# Residue replacements in a minibinder against a phage tail assembly protein

The starting design is a 65-residue minibinder whose two helices lie against a largely helical surface of a phage tail assembly protein from Bacillaceae. All structures and outcomes here are computed by a model rather than measured in an assay.

Target sequence, possibly a single domain: MIEVKLTKPIEIDGKKIEVIKLDLEGLTGADILEVERELRANRTQFNILSQETQLAIAARASGIIADELQKLHWSDFLDVTAQVQLFLLGMESEEQETSEKQQ

Starting design: SIRAELEKFAKEFKAEKIKELGEKGLEDDKEAQEEVLEKNRILLYEKYLELLEEEKKEKEEEENN

Predicted starting complex, target first:
């Protein structure tokens, strides 16, 4: 569980949110496939460098819809999307290690 | 670890850019904010590739010893 402490708390459904909790390790392959489908429906591609990809994954990991996450102060938004990017890069590195061992 | 180095890089990048925007009077400029977000995504990936290449060289040296 990754926790991002907000510099400027936001309000969701009348409740003050001071920390975004990202359960990135709890995401499944099904979650990733659904993100890909959502991105294709919006005429874009799954790309670990894209803000749209990182936001969609953050929404699934936090249970907070993308529209609410966009209310974050830009520096808090940077922290959230950076954590998603770090997670996605870690998944790619693990795949490379597995392939090297099999050869 | 690569993750730890990337976290450090991202934290330092953000702090540097917040300071730069403040010095330029652009801390509330949406275009400047979006540029920082975009650069962070690109530079973080480039740093990842650099760290991955360094890790591969270290593993090759260990296997040759």
């Amino acid at each position: 569980m990754i926790e991002v402490k907000l510099t400027k708390p936001i309000e969701i459904d009348g409740k003050k949110i001071e920390v975004i909790k990202l359960d990135l390790e709890g995401l499944t392959g099904a979650d990733i496939l659904e993100v890909e489908r959502e991105l294709r429906a919006n005429r874009t591609q799954f790309n670990i460098l894209s803000q749209e990809t990182q936001l969609a994954i953050a929404a699934r990991a936090s249970g907070i819809i993308a529209d609410e996450l966009q209310k974050l102060h830009w520096s808090d938004f940077l922290d959230v999307t950076a954590q998603v990017q770090l997670f996605l890069l870690g998944m790619e590195s693990e795949e490379q290690e597995t392939s090297e061992k099999q050869q | 670890s690569i993750r730890a180095e990337l976290e450090k890089f991202a934290k330092e990048f953000k702090a540097e850019k917040i300071k730069e925007l403040g010095e330029k009077g652009l801390e509330d400029d949406k275009e400047a904010q979006e540029e920082v977000l975009e650069k962070n995504r690109i530079l973080l990936y480039e740093k990842y590739l650099e760290l991955l290449e360094e890790e591969k060289k270290e593993k090759e040296e260990e296997e040759n010893n």

At one end of the interface, binder Ile18, Leu21, Gln33 and Val36 gather around target Trp74. In the middle, binder Lys14, Leu37 and Asn40 cover target Leu78, and at the other end binder Leu6, Leu44, Tyr45 and Tyr48 meet target Leu86 and Leu89. Binder Arg3, Lys14 and Arg41 add polar links. Each design is built from, and compared with, the current lead, initially this starting design. All replacements are in the binder, and target residues are identified as such.

## Leu6Lys/Glu7Asp/Leu37Ile

Leu6 and Glu7 rest on target Leu86, and Leu37 on target Phe77 and Leu78. With these replacements, predicted binding is greatly reduced. No reliable bound structure emerges, but placing a charged lysine against a leucine is a plausible cost.

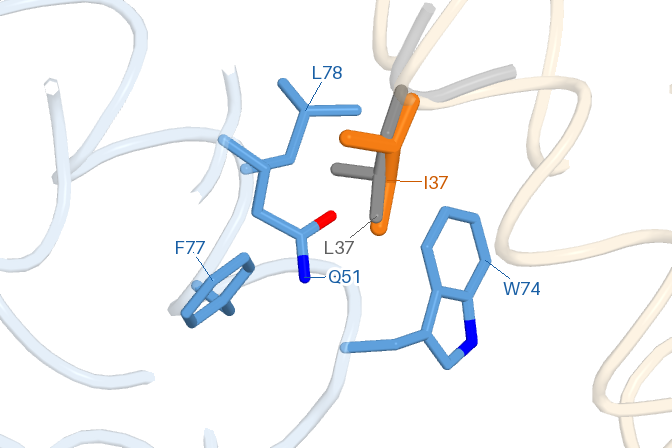
Leu37Ile, with the old side chain in gray, the new in orange, and target Gln51, Trp74, Phe77 and Leu78 in blue. These views use one predicted model apiece and draw its polar contacts as dashes; some don't hold up in repeat predictions, and the text doesn't count them.

## Lys14Leu/Glu34Ser/Arg41Tyr/Lys56Tyr

Lys14 and Lys56 form salt bridges with target Asp79 and Glu100, respectively. Glu34 grazes target Gln51, and Arg41 hydrogen-bonds to target Leu49, Gln51 and Gln85. Computed binding goes down sharply, and the binder cannot be placed with confidence, perhaps because so much polar pairing is removed at once.

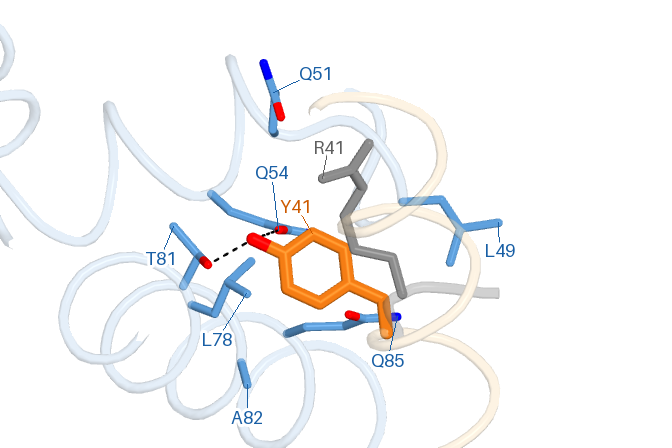
Arg41Tyr near target Leu49, Gln51, Gln54 and Gln85.

## Glu27Ile/Arg41Glu/Leu44Ala

Besides Arg41, this design changes loop residue Glu27, which brushes target Trp74, and Leu44, which lies against target Gln85 and Leu86. The combination is predicted to be harmless, with no clear gain, and is not kept. The binder shifts: the Ile27 backbone hydrogen-bonds to target His73 and Trp74, Glu41 bonds to the backbone of target Gln51, and Ala44 scarcely reaches target Leu49. The new contacts may offset the lost packing.

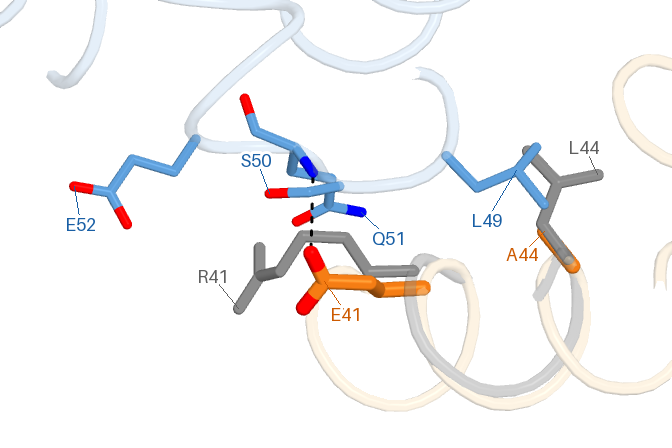
Arg41Glu/Leu44Ala near target Leu49 and Gln51, with the old binder laid onto the new pose.

## Leu21Trp/Gln33Leu/Val36Ile

All three original residues touch target Trp74. Predicted binding is reduced. The binder moves, and although Leu33 and Leu26 contact the ring, Trp21 and Ile36 find no steady partner, suggesting that the added bulk fits poorly.

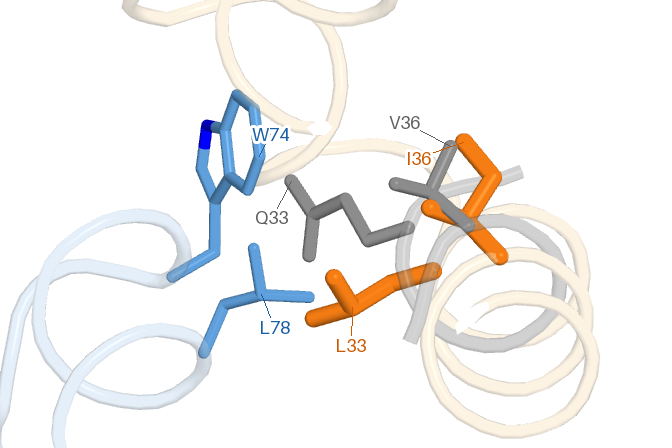
Gln33Leu/Val36Ile beside target Trp74 and Leu78.

## Val36Leu/Leu44Ala/Tyr45Ser

Along the second helix, Val36 meets target Trp74, Leu44 target Gln85 and Leu86, and Tyr45 target Leu49 and Leu89. The set is predicted to be very harmful and leaves the pose uncertain. Ala44 is tolerated in an earlier combination, but shortening its neighbor too may strip away too much nonpolar surface.

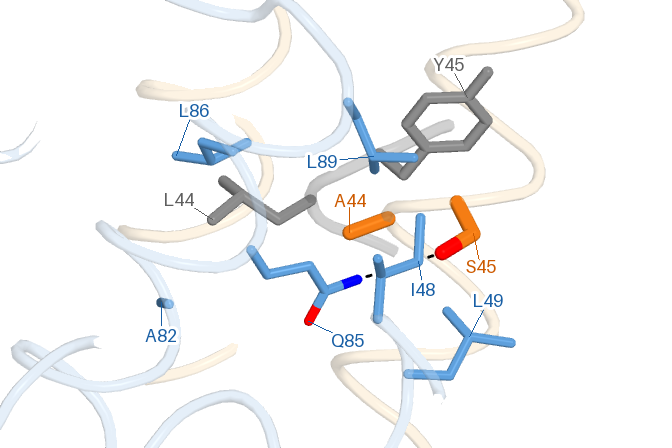
Leu44Ala/Tyr45Ser facing target Leu49, Gln85, Leu86 and Leu89.

## Leu6Lys/Leu21Phe/Glu27Arg/Tyr48Val

Leu6 contacts target Leu86, and Tyr48 target Leu89 and Ser93, while Leu21 and, faintly, Glu27 touch target Trp74. Computed binding drops steeply, with no dependable structure to inspect. Lys6 is again a suspect, though it is never tested alone.

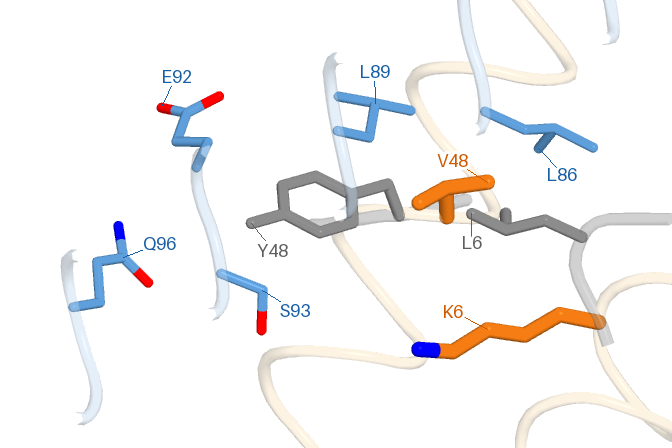
Leu6Lys/Tyr48Val near target Leu86, Leu89 and Ser93, with the variant laid onto the earlier pose.

## Glu7Lys/Gln33Arg/Leu44Ile

Glu7 and Leu44 share target Leu86, and Gln33 lies on target Trp74. A large reduction in predicted binding follows. Arg33 keeps its contact, but Lys7 only skims target Leu86 and Ile44 retains just target Gln85. Poorer coverage of the leucine may contribute.

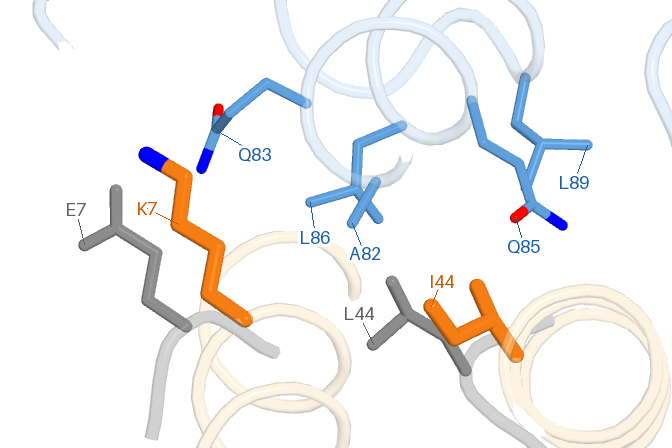
Glu7Lys/Leu44Ile around target Gln83, Gln85 and Leu86.

## Arg3Lys/Val36Ala/Asn40Phe

Arg3 hydrogen-bonds to target Gln83, Val36 touches target Trp74, and Asn40 sits against target Leu78. Predicted binding is improved, and this design becomes the current lead. Phe40 spans target Leu78 and Ala82, while Phe13 gains contact with target Leu78 and Lys17 with target Trp74. Since Lys3 and Ala36 both give up contact, the likeliest benefit is an aromatic ring replacing a polar amide on a nonpolar patch, although no design isolates it.

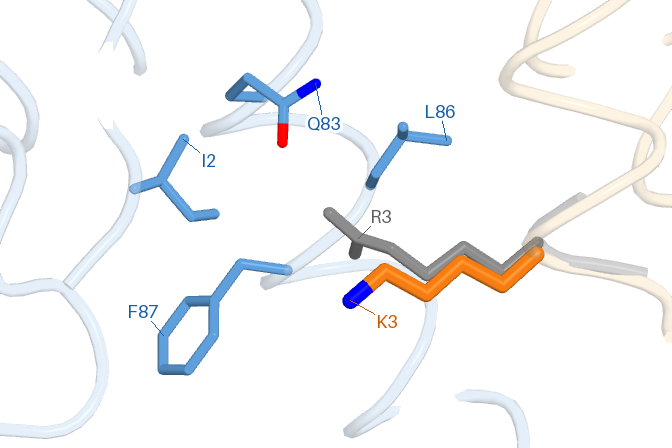
Arg3Lys near target Gln83, Leu86 and Phe87.

## Lys3Arg/Ala10Ile/Glu16Ala/Lys17Ala

Of these first-helix residues, only Lys17 has a steady partner, target Trp74. Computed binding goes up, and all four replacements are carried forward. Arg3 regains its bond to target Gln83, joined by Glu7, and leans on target Leu86. Ile10 reaches target Ala82 and Leu86, Ala17 stays on the tryptophan, and Ala16 has no lasting contact. Filling space at position 10 and restoring the polar link may both help.

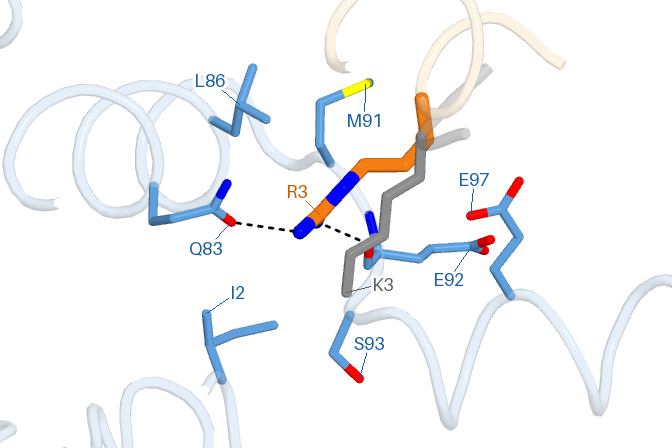
Lys3Arg near target Gln83, Leu86 and Met91.

## Arg3Lys/Arg41Tyr/Leu44Arg

Arg3 bonds to target Gln83, Arg41 to target Leu49 and Gln85, and Leu44 covers target Gln85 and Leu86. Replacing them is predicted to be strongly harmful. The complex is too uncertain to interpret, though burying a charge at position 44 would probably be costly.

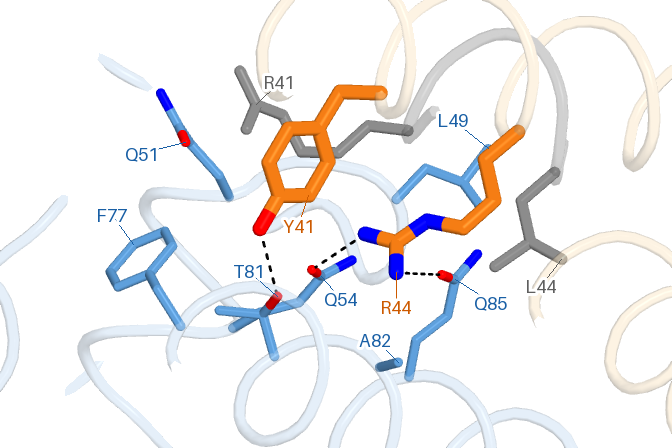
Arg41Tyr/Leu44Arg opposite target Leu49, Gln51, Ala82 and Gln85.

## Leu6Met/Leu37Arg/Tyr48Lys

Leu6 lies on target Leu86, Leu37 on target Phe77 and Leu78, and Tyr48 on target Leu89. Predicted binding is much reduced. Met6 and Lys48 now reach target Met91 and Arg37 hydrogen-bonds to target Gln51, but Arg3 loses its contacts. The additions apparently fail to repay that loss and the placement of charges beside hydrophobic groups.

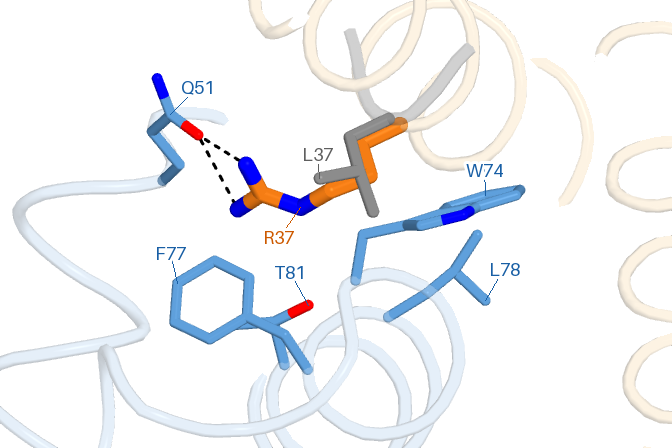
Leu37Arg among target Gln51, Phe77 and Leu78.

## Ile10Val/Gln33Glu/Leu37Val/Arg41Glu

Ile10 contacts target Ala82 and Leu86, Gln33 target Trp74, Leu37 target Phe77 and Leu78, and Arg41 target Leu49, Gln51 and Gln85. Computed binding falls far below that of the current lead. In a shifted pose, Val10 and Arg3 lose target Leu86, while Val37 and Glu41 bond to target Gln51. Given the earlier tolerance of Glu41, the shortened hydrophobic side chains may matter more than the charge reversal.

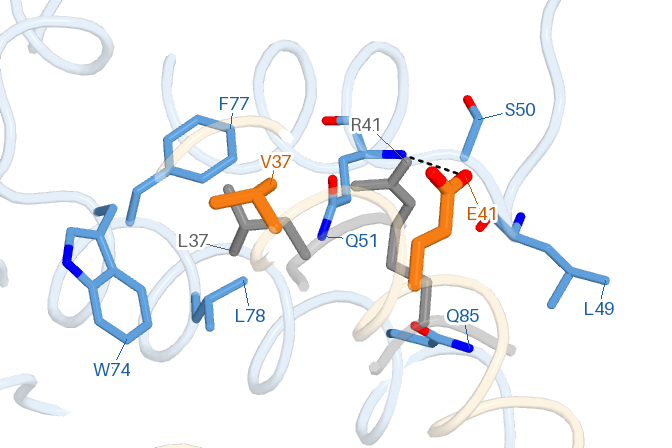
Leu37Val/Arg41Glu near target Ser50, Gln51, Phe77 and Leu78.

## Ile10Ala/Ile18Trp/Leu44Ser

Ile10 and Leu44 flank target Leu86, and Ile18 touches target Trp74. These replacements are predicted to be very harmful. Trp18 adds contact with target His73 and Ser44 hydrogen-bonds to target Gln85, but neither Ala10 nor Ser44 reaches the leucine. Uncovering it from both helices probably outweighs the gains.

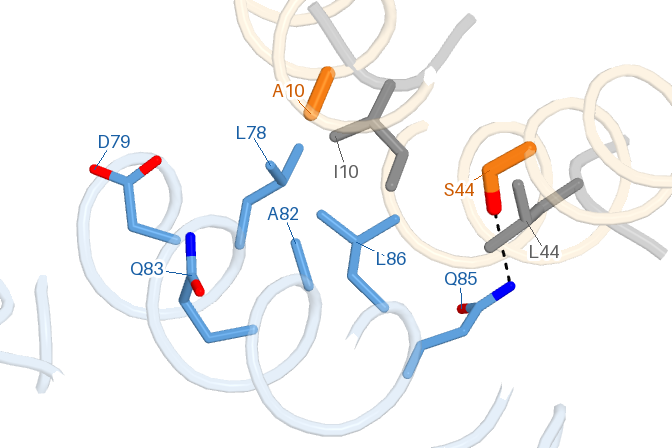
Ile10Ala/Leu44Ser over target Ala82, Gln85 and Leu86.

## Phe13Met/Lys14Tyr/Leu37Asp

Phe13 and Leu37 cover target Leu78, while Lys14 touches target Ser75 and pairs with target Asp79. Predicted binding is severely reduced, and no credible pose remains. Losing the salt bridge and bringing a carboxylate to a hydrophobic patch are both possible causes.

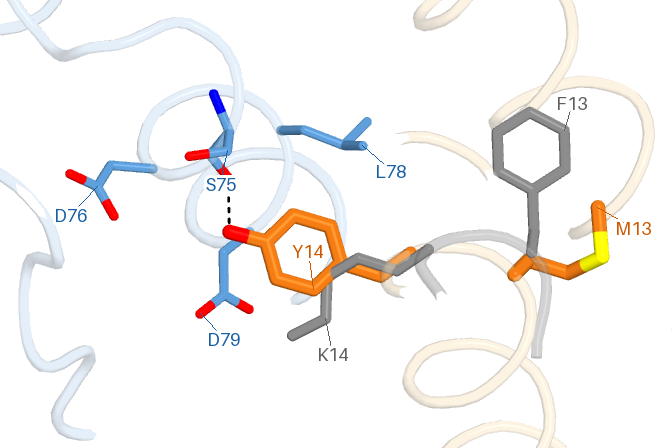
Phe13Met/Lys14Tyr beside target Ser75, Leu78 and Asp79.

## Ser1Ala/Ala4Pro/Lys14Tyr/Glu27Pro

Ser1 and Ala4 have no stable contacts, Glu27 grazes target Trp74, and Lys14 bridges to target Asp79. Again computed binding goes down sharply, without a trustworthy structure. The recurrence of Tyr14 points toward the lost charge pair, although the prolines could also disturb the backbone.

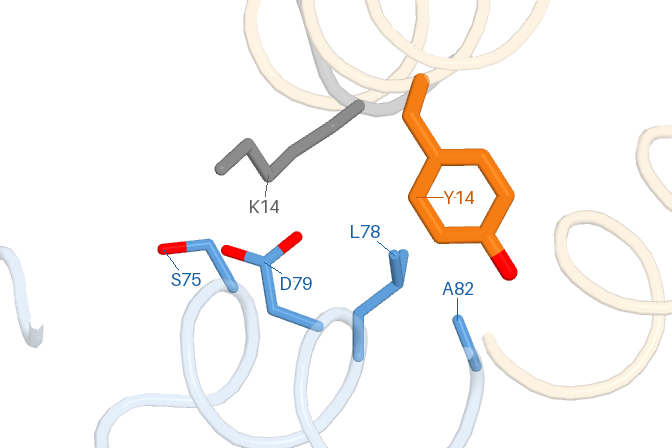
Lys14Tyr near target Ser75, Leu78 and Asp79, with the variant laid onto the earlier pose.

## Ile2Glu/Ala17Val/Leu37Val

Binder Ile2 has no steady partner, Ala17 meets target Trp74, and Leu37 rests on target Phe77 and Leu78. The change is predicted to be harmful. Glu2 stays free and Val17 keeps its contact, while Val37 trades target Leu78 for target Trp74. Valine's shorter, branched shape may suit this site less well.

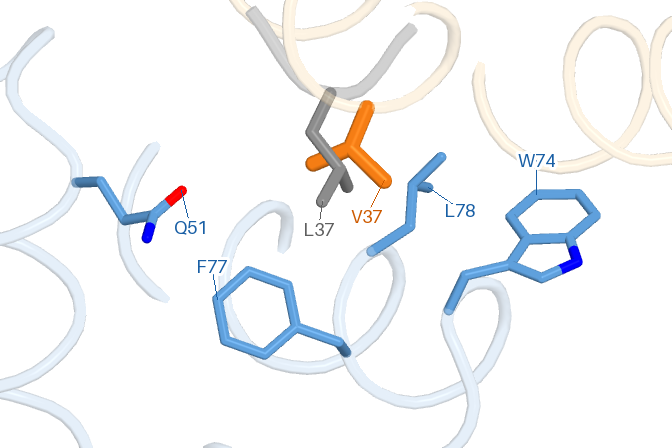
Leu37Val against target Trp74, Phe77 and Leu78.

## Ala17Leu/Leu37Met/Arg41Gln

Ala17 and Leu37, with the same partners as before, now change alongside Arg41, which bonds to the backbone of target Leu49. Predicted binding is greatly reduced. Gln41 exchanges that bond for one to target Gln54, and Met37 keeps the leucine's partners and adds target Trp74. Leu17 makes only glancing contact and Phe13 leaves target Leu78, hinting that the first helix is less well seated.

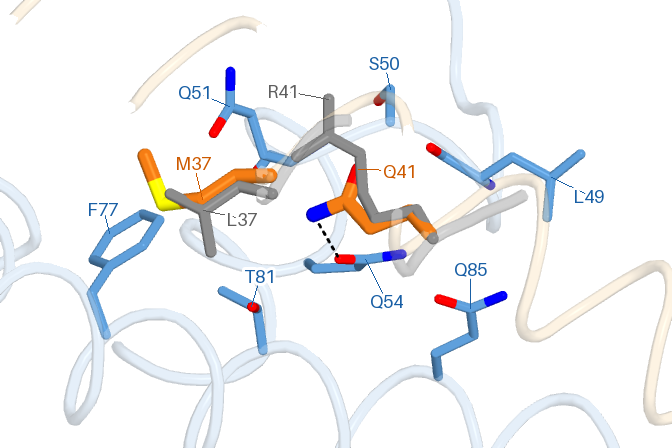
Leu37Met/Arg41Gln near target Leu49, Gln51, Gln54 and Phe77.

## Ala4Pro/Gly22Ala/Asp29Ser/Lys56Arg

None of these residues steadily touches the target in the current lead. Together the replacements are predicted to be helpful, and they are kept. The new residues also lack steady contacts, so the interface does not explain the gain. Alanine may stabilize the helix better than glycine, and proline is often tolerated near a helix's start.

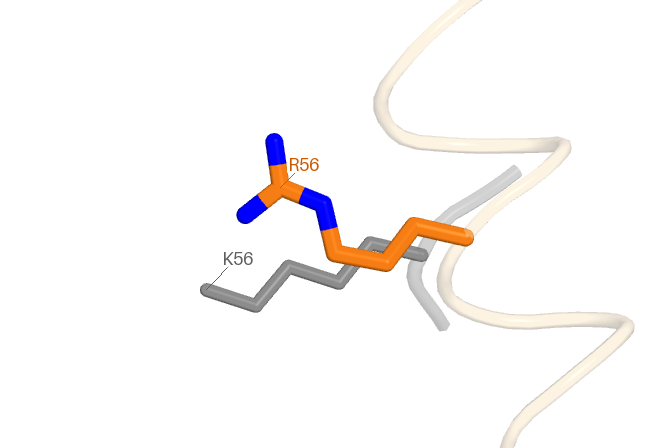
Lys56Arg, with no target residue close enough to be drawn.

## Pro4Ala/Ala17Lys/Leu21Met

Pro4 has no regular partner, whereas Ala17 and Leu21 lie on target Trp74. Computed binding goes down. Lys17 and Met21 both still touch the ring and Ala4 remains free, so the contacts leave the decline unexplained.

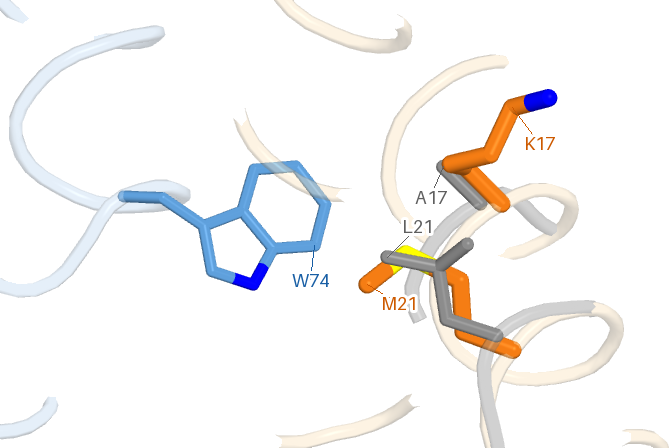
Ala17Lys/Leu21Met beside target Trp74.

## The resulting design and what the target favors

The best design is Ala4Pro/Ala10Ile/Glu16Ala/Lys17Ala/Gly22Ala/Asp29Ser/Val36Ala/Asn40Phe/Lys56Arg relative to the start. Its predicted binding is greatly improved, and its interface is modelled with confidence.

Final sequence: SIRPELEKFIKEFKAAAIKELAEKGLEDSKEAQEEALEKFRILLYEKYLELLEEERKEKEEEENN

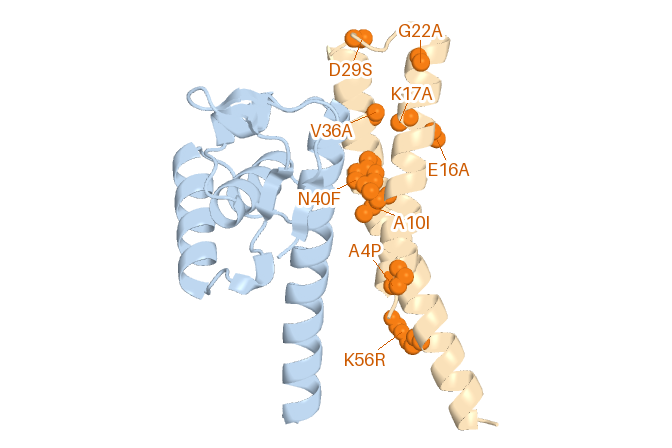
The final complex, with the target in pale blue, the binder in pale orange, and side chains that differ from the start as orange spheres.

The predictions favor continuous nonpolar cover of the target from Trp74 to Leu89. Binder Ala17, Ile18, Leu21 and Gln33 surround target Trp74. Leu37 and the aromatic Phe13 and Phe40 enclose target Leu78, the aliphatic Leu6, Ile10 and Leu44 cover target Leu86, and Tyr45 and Tyr48 lie over target Leu89. Long, basic side chains are favored along the margins: Arg3 for target Gln83, Lys14 for target Asp79, and Arg41 for target Leu49 and Gln51.

Because the replacements come in groups, preferences at single positions remain inferences. With that limit, the predictions argue against charges at binder positions 6, 37 and 44, departures from Lys14 or Leu37, extra bulk around target Trp74, and shortening several hydrophobic side chains together. New hydrogen bonds seldom appear to make up for lost packing on this surface.